# Mutating a minibinder against the lichenan-specific phosphotransferase IIA component

The target is the lichenan-specific phosphotransferase enzyme IIA component from Bacillota.

Target sequence: MNESSYDIAFELIANAGDSKSESLMAIEAAREFNFEEANSHLEIATEKLSEAHKIQSSLIQNEARGNKVDVNIILVHAQDHLSGAILMKDQADEFIKLYEIINKLIKGEV

Starting binder sequence: SAEEEDFREFLRILAALVEDLGPGIQEARRRGDQEEAERLAKRLLRQIDRAQRRYQRRLARRRAQ

Every structure and outcome here comes from prediction, and no affinity has been measured.

## A37->K

With A37->K in its second helix, the binder is expected to be much weaker than the starting design. A37 has no steady contact with the target, and the lysine only grazes target I106, yet the pose shifts. Binder D49 gains a salt bridge to target R31, while binder A41 and Q52 settle against target I106 and F95, respectively. Meanwhile, binder F7 leaves target I27, and binder L11 leaves Q91 and F95. The new contacts apparently fail to repay the lost packing of the first helix.

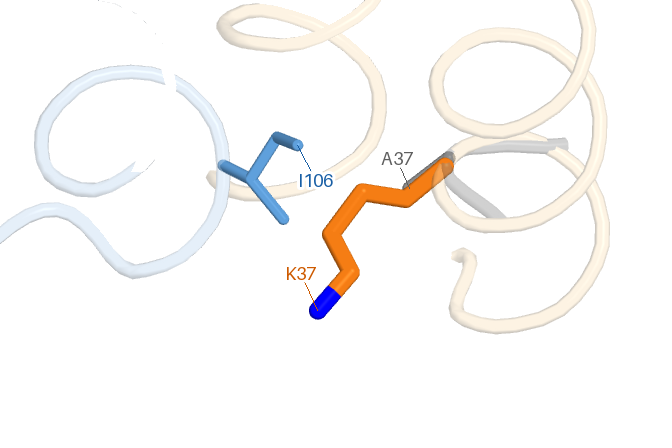
A37->K near target I106, with the old binder laid onto the new pose, the old side chain in gray, the new one in orange and the target in blue. These views use one predicted model apiece and draw its polar contacts as dashes; the text follows the consensus of the predictions, so the two can differ.

## A15->W, L44->Y and Q52->Y

The mutant combining A15->W, L44->Y and Q52->Y comes out far behind in the prediction. In the running best, binder A15 lies against target L98, L44 against L105 and Q52 against R31. With aromatic rings at all three positions, no reliable pose emerges. Crowding is plausible, especially where tryptophan replaces alanine, but no single mutation can be blamed.

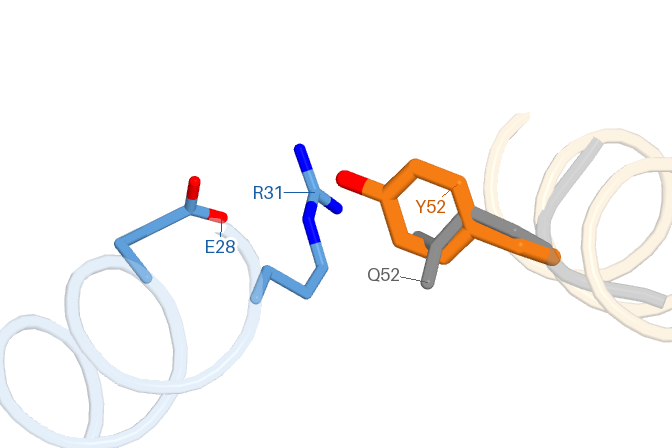
Q52->Y near target E28 and R31, with the mutant laid onto the earlier pose.

## L14->F, L44->F and I48->A

Together, L14->F, L44->F and I48->A are expected to give a much weaker binder. The original side chains meet target F95, L105 and I102, respectively, and the mutant cannot be placed with confidence. All the replacements are nonpolar, so shape may be the difficulty: the rings need more room, while alanine could leave a gap over I102.

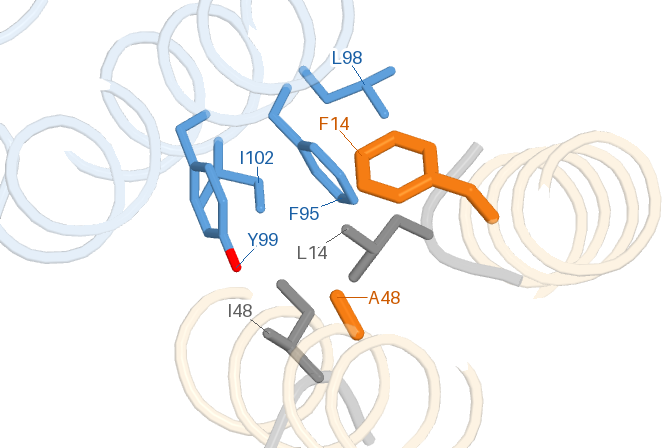
L14->F and I48->A with target F95, L98, Y99 and I102.

## L11->Y

L11->Y leaves the prediction about level with the running best. In the first helix, binder L11 contacts target Q91 and F95, whereas the tyrosine keeps F95 and reaches E94 and L98. Binder F7 gains target M88, and target L98 exchanges binder A15 for L14. The site seems able to accommodate a ring by redistributing its packing, with no net benefit. Leucine stays.

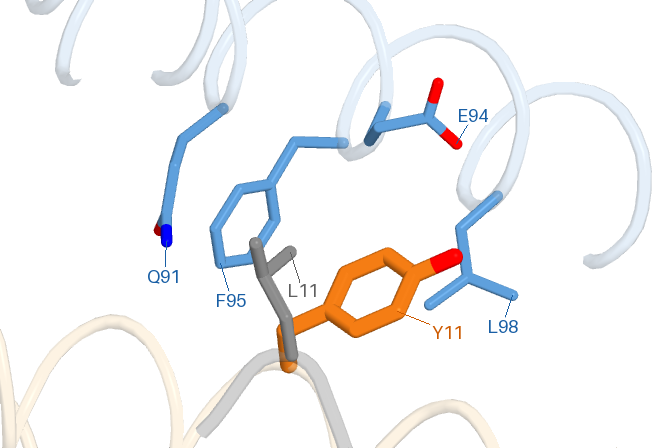
L11->Y among target Q91, E94, F95 and L98.

## R29->A

Predicted binding is much weaker after R29->A. Binder R29, in the first helix, hydrogen-bonds to the backbone of target L105 and rests against G108, where the target's last helix gives way to a loop. Arginine suits such a place because helix ends expose carbonyl oxygens. The alanine mutant has no dependable pose, which suggests that this design needs more than a methyl group here.

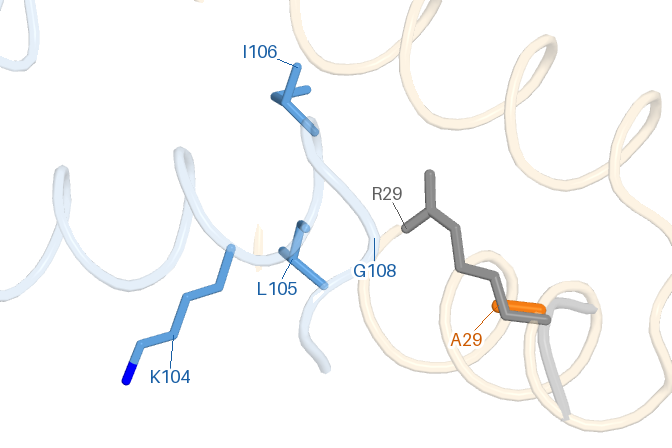
R29->A near target L105, I106 and G108, with the mutant laid onto the earlier pose.

## A41->M

A41->M falls far behind the running best in the prediction. Binder A41, in the second helix, only brushes target I106. Methionine packs against both L105 and I106, while binder L44 loses its contact with L105. The longer side chain may intrude on an already fitted space, although this exchange of contacts does not by itself explain so large a drop.

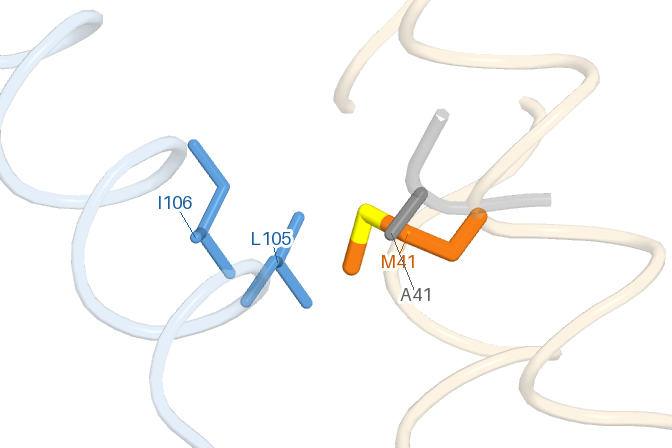
A41->M beside target L105 and I106.

## G22->Y

The G22->Y mutant is expected to be a much weaker binder. Binder G22, in the first helix, makes only glancing contact with target L105, and the tyrosine version yields no trustworthy pose. Glycine may let the helix approach the target more closely than a large ring allows.

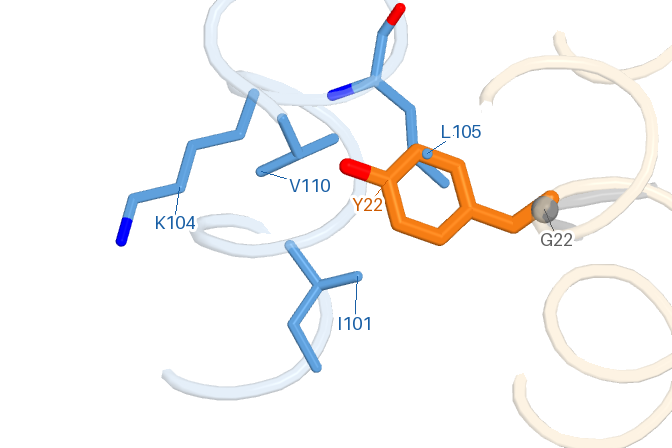
G22->Y near target I101, K104, L105 and V110, with the mutant laid onto the earlier pose.

## L14->K, R29->M and A41->V

Combining L14->K, R29->M and A41->V puts the mutant far behind in the prediction, with its placement uncertain. Lysine brings a charge to the binder position that covered target F95. Methionine cannot reproduce the arginine's hydrogen bond to target L105, and valine adds a branch beside target I106. Any of these could contribute.

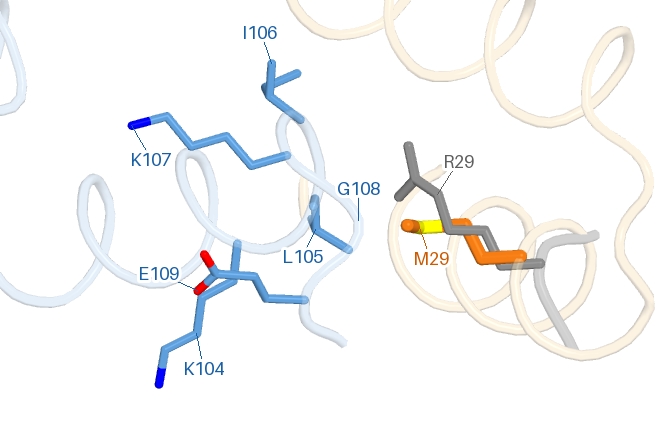
R29->M near target L105, I106 and G108, with the mutant laid onto the earlier pose.

## G22->V, L44->Y and Q56->R

A much weaker binder is predicted for G22->V, L44->Y and Q56->R together, and no convincing pose is found. In the running best, binder L44 packs against target L105, G22 skims the same residue, and Q56 lightly touches target R31. The mutant adds bulk around L105 and a positive charge near R31, so both crowding and repulsion are possible.

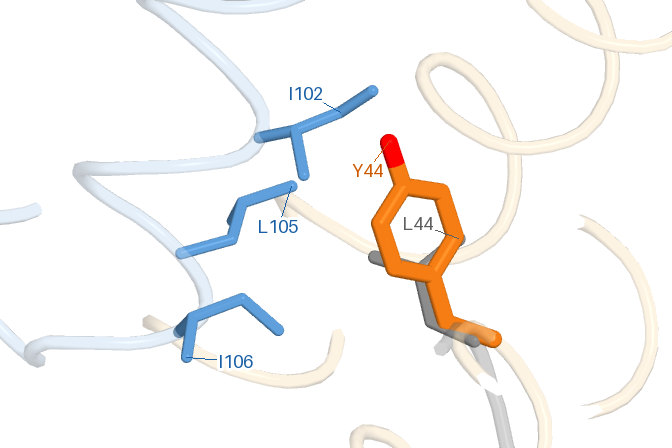
L44->Y near target I102, L105 and I106, with the mutant laid onto the earlier pose.

## F7->L

F7->L comes out ahead in the prediction. Near the start of the first helix, leucine meets the same target residues as phenylalanine did: I27, Q91 and F95. Binder E4 also gains contact with target G84. The smaller, more flexible side chain may let this end of the helix sit more comfortably while keeping the nonpolar surface covered. This mutant becomes the running best.

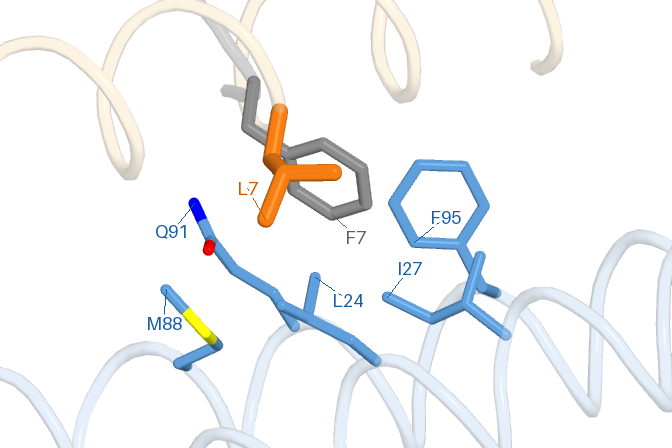
F7->L among target L24, I27, M88, Q91 and F95.

## E4->Q, F10->L and Y55->F

With E4->Q, F10->L and Y55->F, the design is expected to be a weaker binder than the running best. Binder E4 lies against target G84 and hydrogen-bonds through its backbone to Q91, but the glutamine merely grazes L87. Binder L10 retains target F95, and F55 reaches Q91, whereas Y55 had no steady partner.

The pose shifts, with binder R29 gaining packing and a backbone hydrogen bond at target I106. Binder L7 trades target I27 and F95 for L87, and binder L11 also loses F95. Uncovering this hydrophobic patch is a likely cost, though which mutation causes it is unresolved.

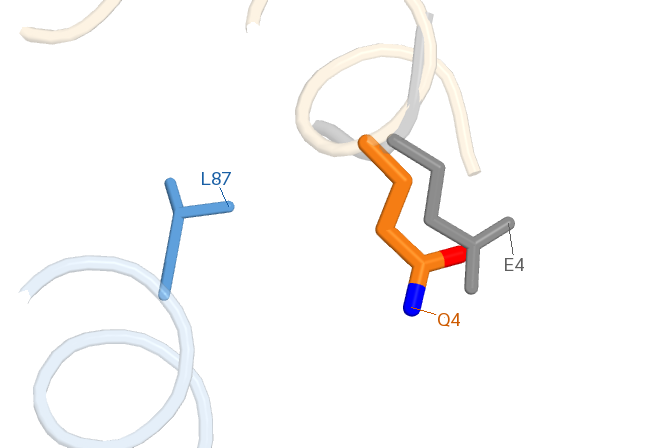
E4->Q near target L87, with the old binder laid onto the new pose.

## F10->M, Q52->W and Y55->F

The combination F10->M, Q52->W and Y55->F is expected to be a stronger binder. Binder M10 keeps the contact with target F95, and position 55 has no steady partner before or after. The conspicuous change is at binder position 52 in the second helix. Glutamine touched only target R31, but tryptophan packs against I27, R31 and F95 and hydrogen-bonds to Y99. An indole suits such mixed surroundings, offering a broad nonpolar face and an NH donor.

Binder R29 adds a hydrogen bond to the backbone of target I106, while binder L44 leaves L105. This comparison alone cannot divide the credit, and all three mutations are carried forward in the new running best.

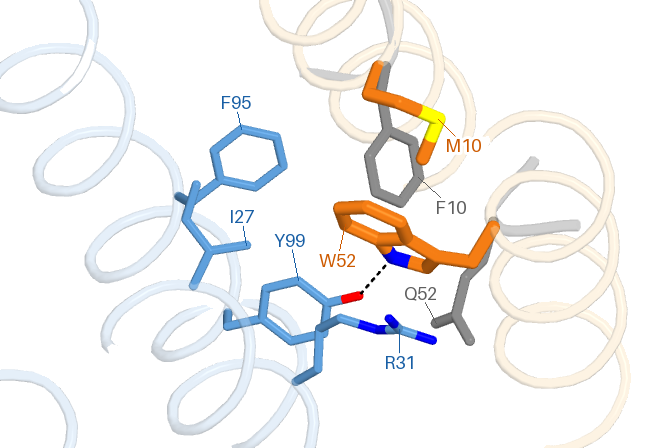
Q52->W and F10->M with target I27, R31, F95 and Y99.

## R29->V

R29->V makes little difference to the prediction. Binder R29 hydrogen-bonds to the backbone of target L105 and I106 and touches G108. Valine gives up those bonds but packs against G108 and V110. Nonpolar contact with the loop may compensate in a way that alanine could not, or the present binder may simply depend less on this position than the starting design did. Arginine is retained.

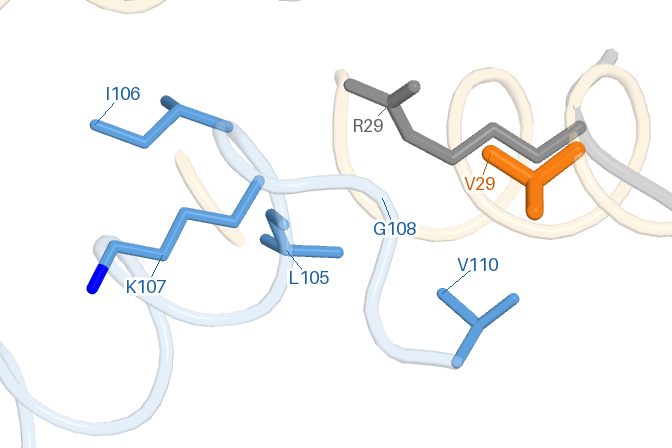
R29->V beside target L105, I106, G108 and V110.

## Q47->E

The Q47->E mutant is expected to bind about as well as the running best. Neither side chain at this position in the binder's second helix makes steady contact with the target, so the added charge presumably has little to act on. Glutamine stays.

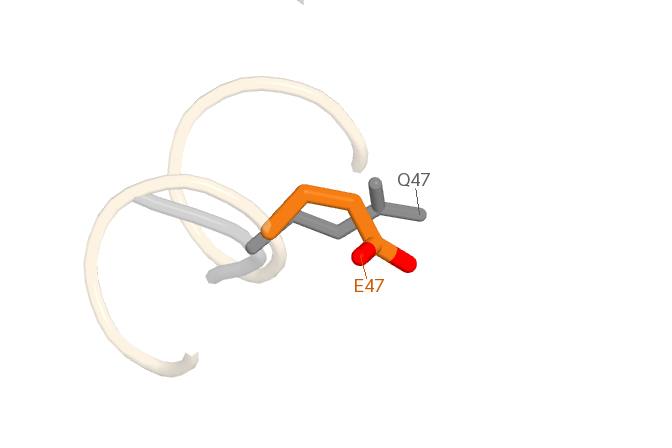
Q47->E, with no target residue close enough to be drawn.

## A37->K on the running best

Applied to the current design, A37->K comes out roughly even in the prediction. Where alanine had no steady contact, binder K37 hydrogen-bonds to the backbone of target I106, and binder R29 loses its own bond there. One donor appears simply to replace another, and the mutation is not kept. Its large predicted cost in the starting design shows how much an effect can depend on the surrounding sequence.

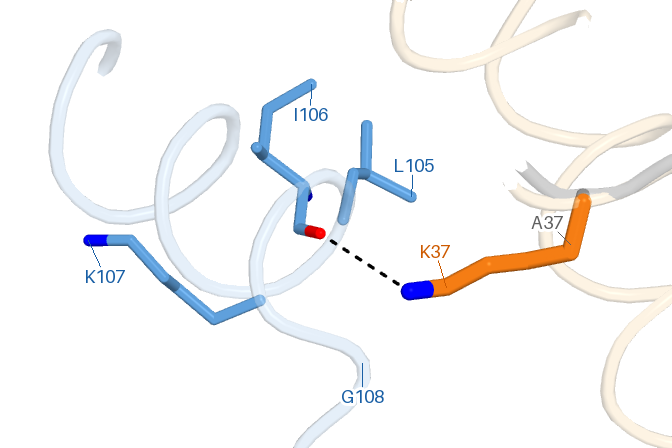
A37->K near target L105, I106, K107 and G108.

## W52->Q

The reversion W52->Q is expected to give a weaker binder. Glutamine keeps target R31 but gives up the packing on I27 and F95 and the hydrogen bond to Y99. Binder L44 regains target L105, but binder L7 loses I27, and binder E4 loses both M88 and its salt bridge to K20. This single change isolates a contribution from tryptophan, which seems to support the seating of the first helix as well as making its own contacts.

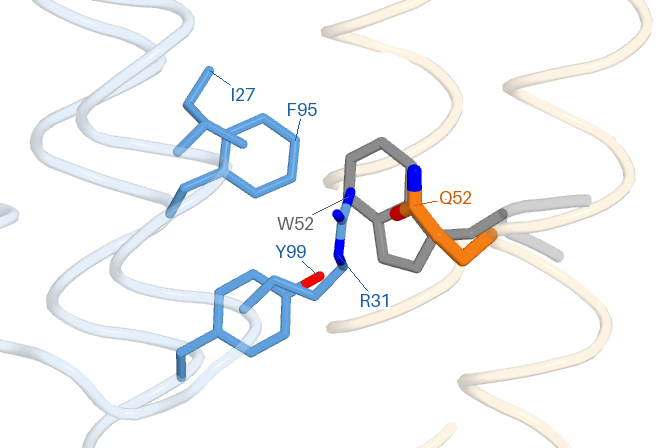
W52->Q with target I27, R31, F95 and Y99.

## L7->F, M10->F and W52->H

The mutant carrying L7->F, M10->F and W52->H lands far behind in the prediction. Binder F7 keeps target I27, M88 and Q91 but exchanges F95 for L24, while binder F10 stays on F95. Binder H52 packs against target R31 and hydrogen-bonds to E28 and R31, losing the tryptophan's contacts with I27, F95 and Y99.

Binder D49 gains a salt bridge to target R31, but binder E4 loses its bridge to K20, and binder I25 leaves L105. The new polar contacts seem a poor substitute for nonpolar packing, in line with the single mutations at positions 7 and 52.

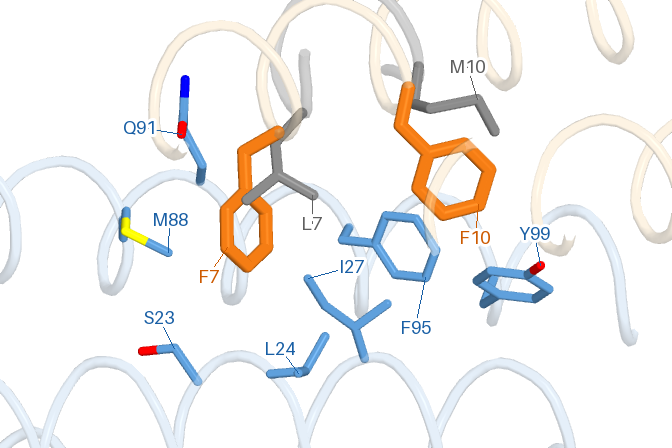
L7->F and M10->F with target L24, I27, M88, Q91 and F95.

## L21->Y

Predicted binding is essentially unchanged by L21->Y. Neither leucine nor tyrosine at this position in the binder's first helix touches the target steadily, which probably explains the tolerance. The mutation is not adopted.

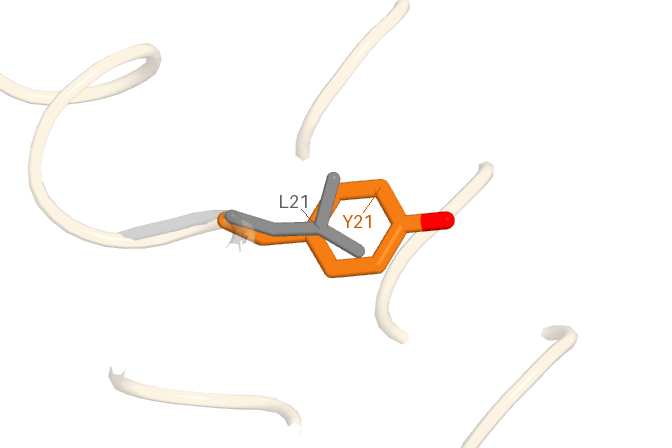
L21->Y, with no target residue close enough to be drawn.

## What the target wants from a binder

The overall best design carries F7->L, F10->M, Q52->W and Y55->F. It comes out ahead of the starting design in the prediction, and its interface is modelled with confidence.

Final binder sequence: SAEEEDLREMLRILAALVEDLGPGIQEARRRGDQEEAERLAKRLLRQIDRAWRRFQRRLARRRAQ

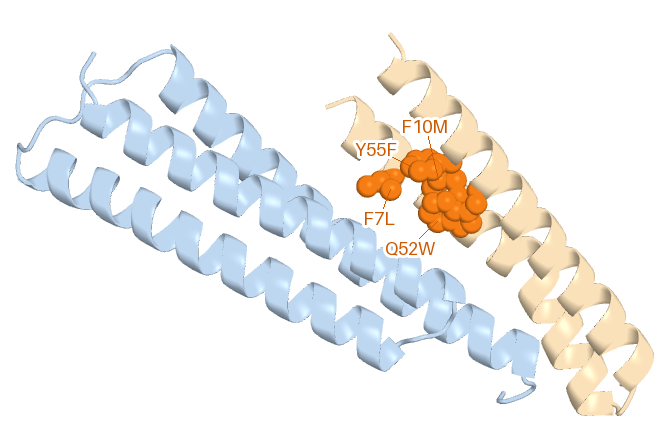
The whole final complex, with the target in pale blue, the binder in pale orange and the side chains that differ from the start as orange spheres.

The predictions favor close nonpolar coverage of target F95 and its neighbors, supplied by binder L7, M10, L11 and L14. The best-supported choices are leucine over phenylalanine at position 7 and tryptophan over glutamine at 52, where the indole spans target I27, R31 and F95 and hydrogen-bonds to Y99. Position 11 accepts leucine or tyrosine. Separate benefits from M10 and F55 are not established.

Farther along the target helix, the modelled interface relies on aliphatic side chains: binder V18 and I48 on target I102, I25 on L105, and A41 and L45 on I106. The predictions favor keeping binder positions 22 and 41 small. Polar contacts border this core, with binder E4 pairing with target K20 and binder R29 bonding to the backbone of L105 and I106, although valine serves about as well at 29 in the final design.

The predictions argue against extra bulk near target L105 and I106, against alanine at binder position 29 at least in the starting design, and against trading packing on target I27 and F95 for polar contacts around R31. The changes tried at binder positions 21 and 47, which have no steady target contact, bring no predicted gain.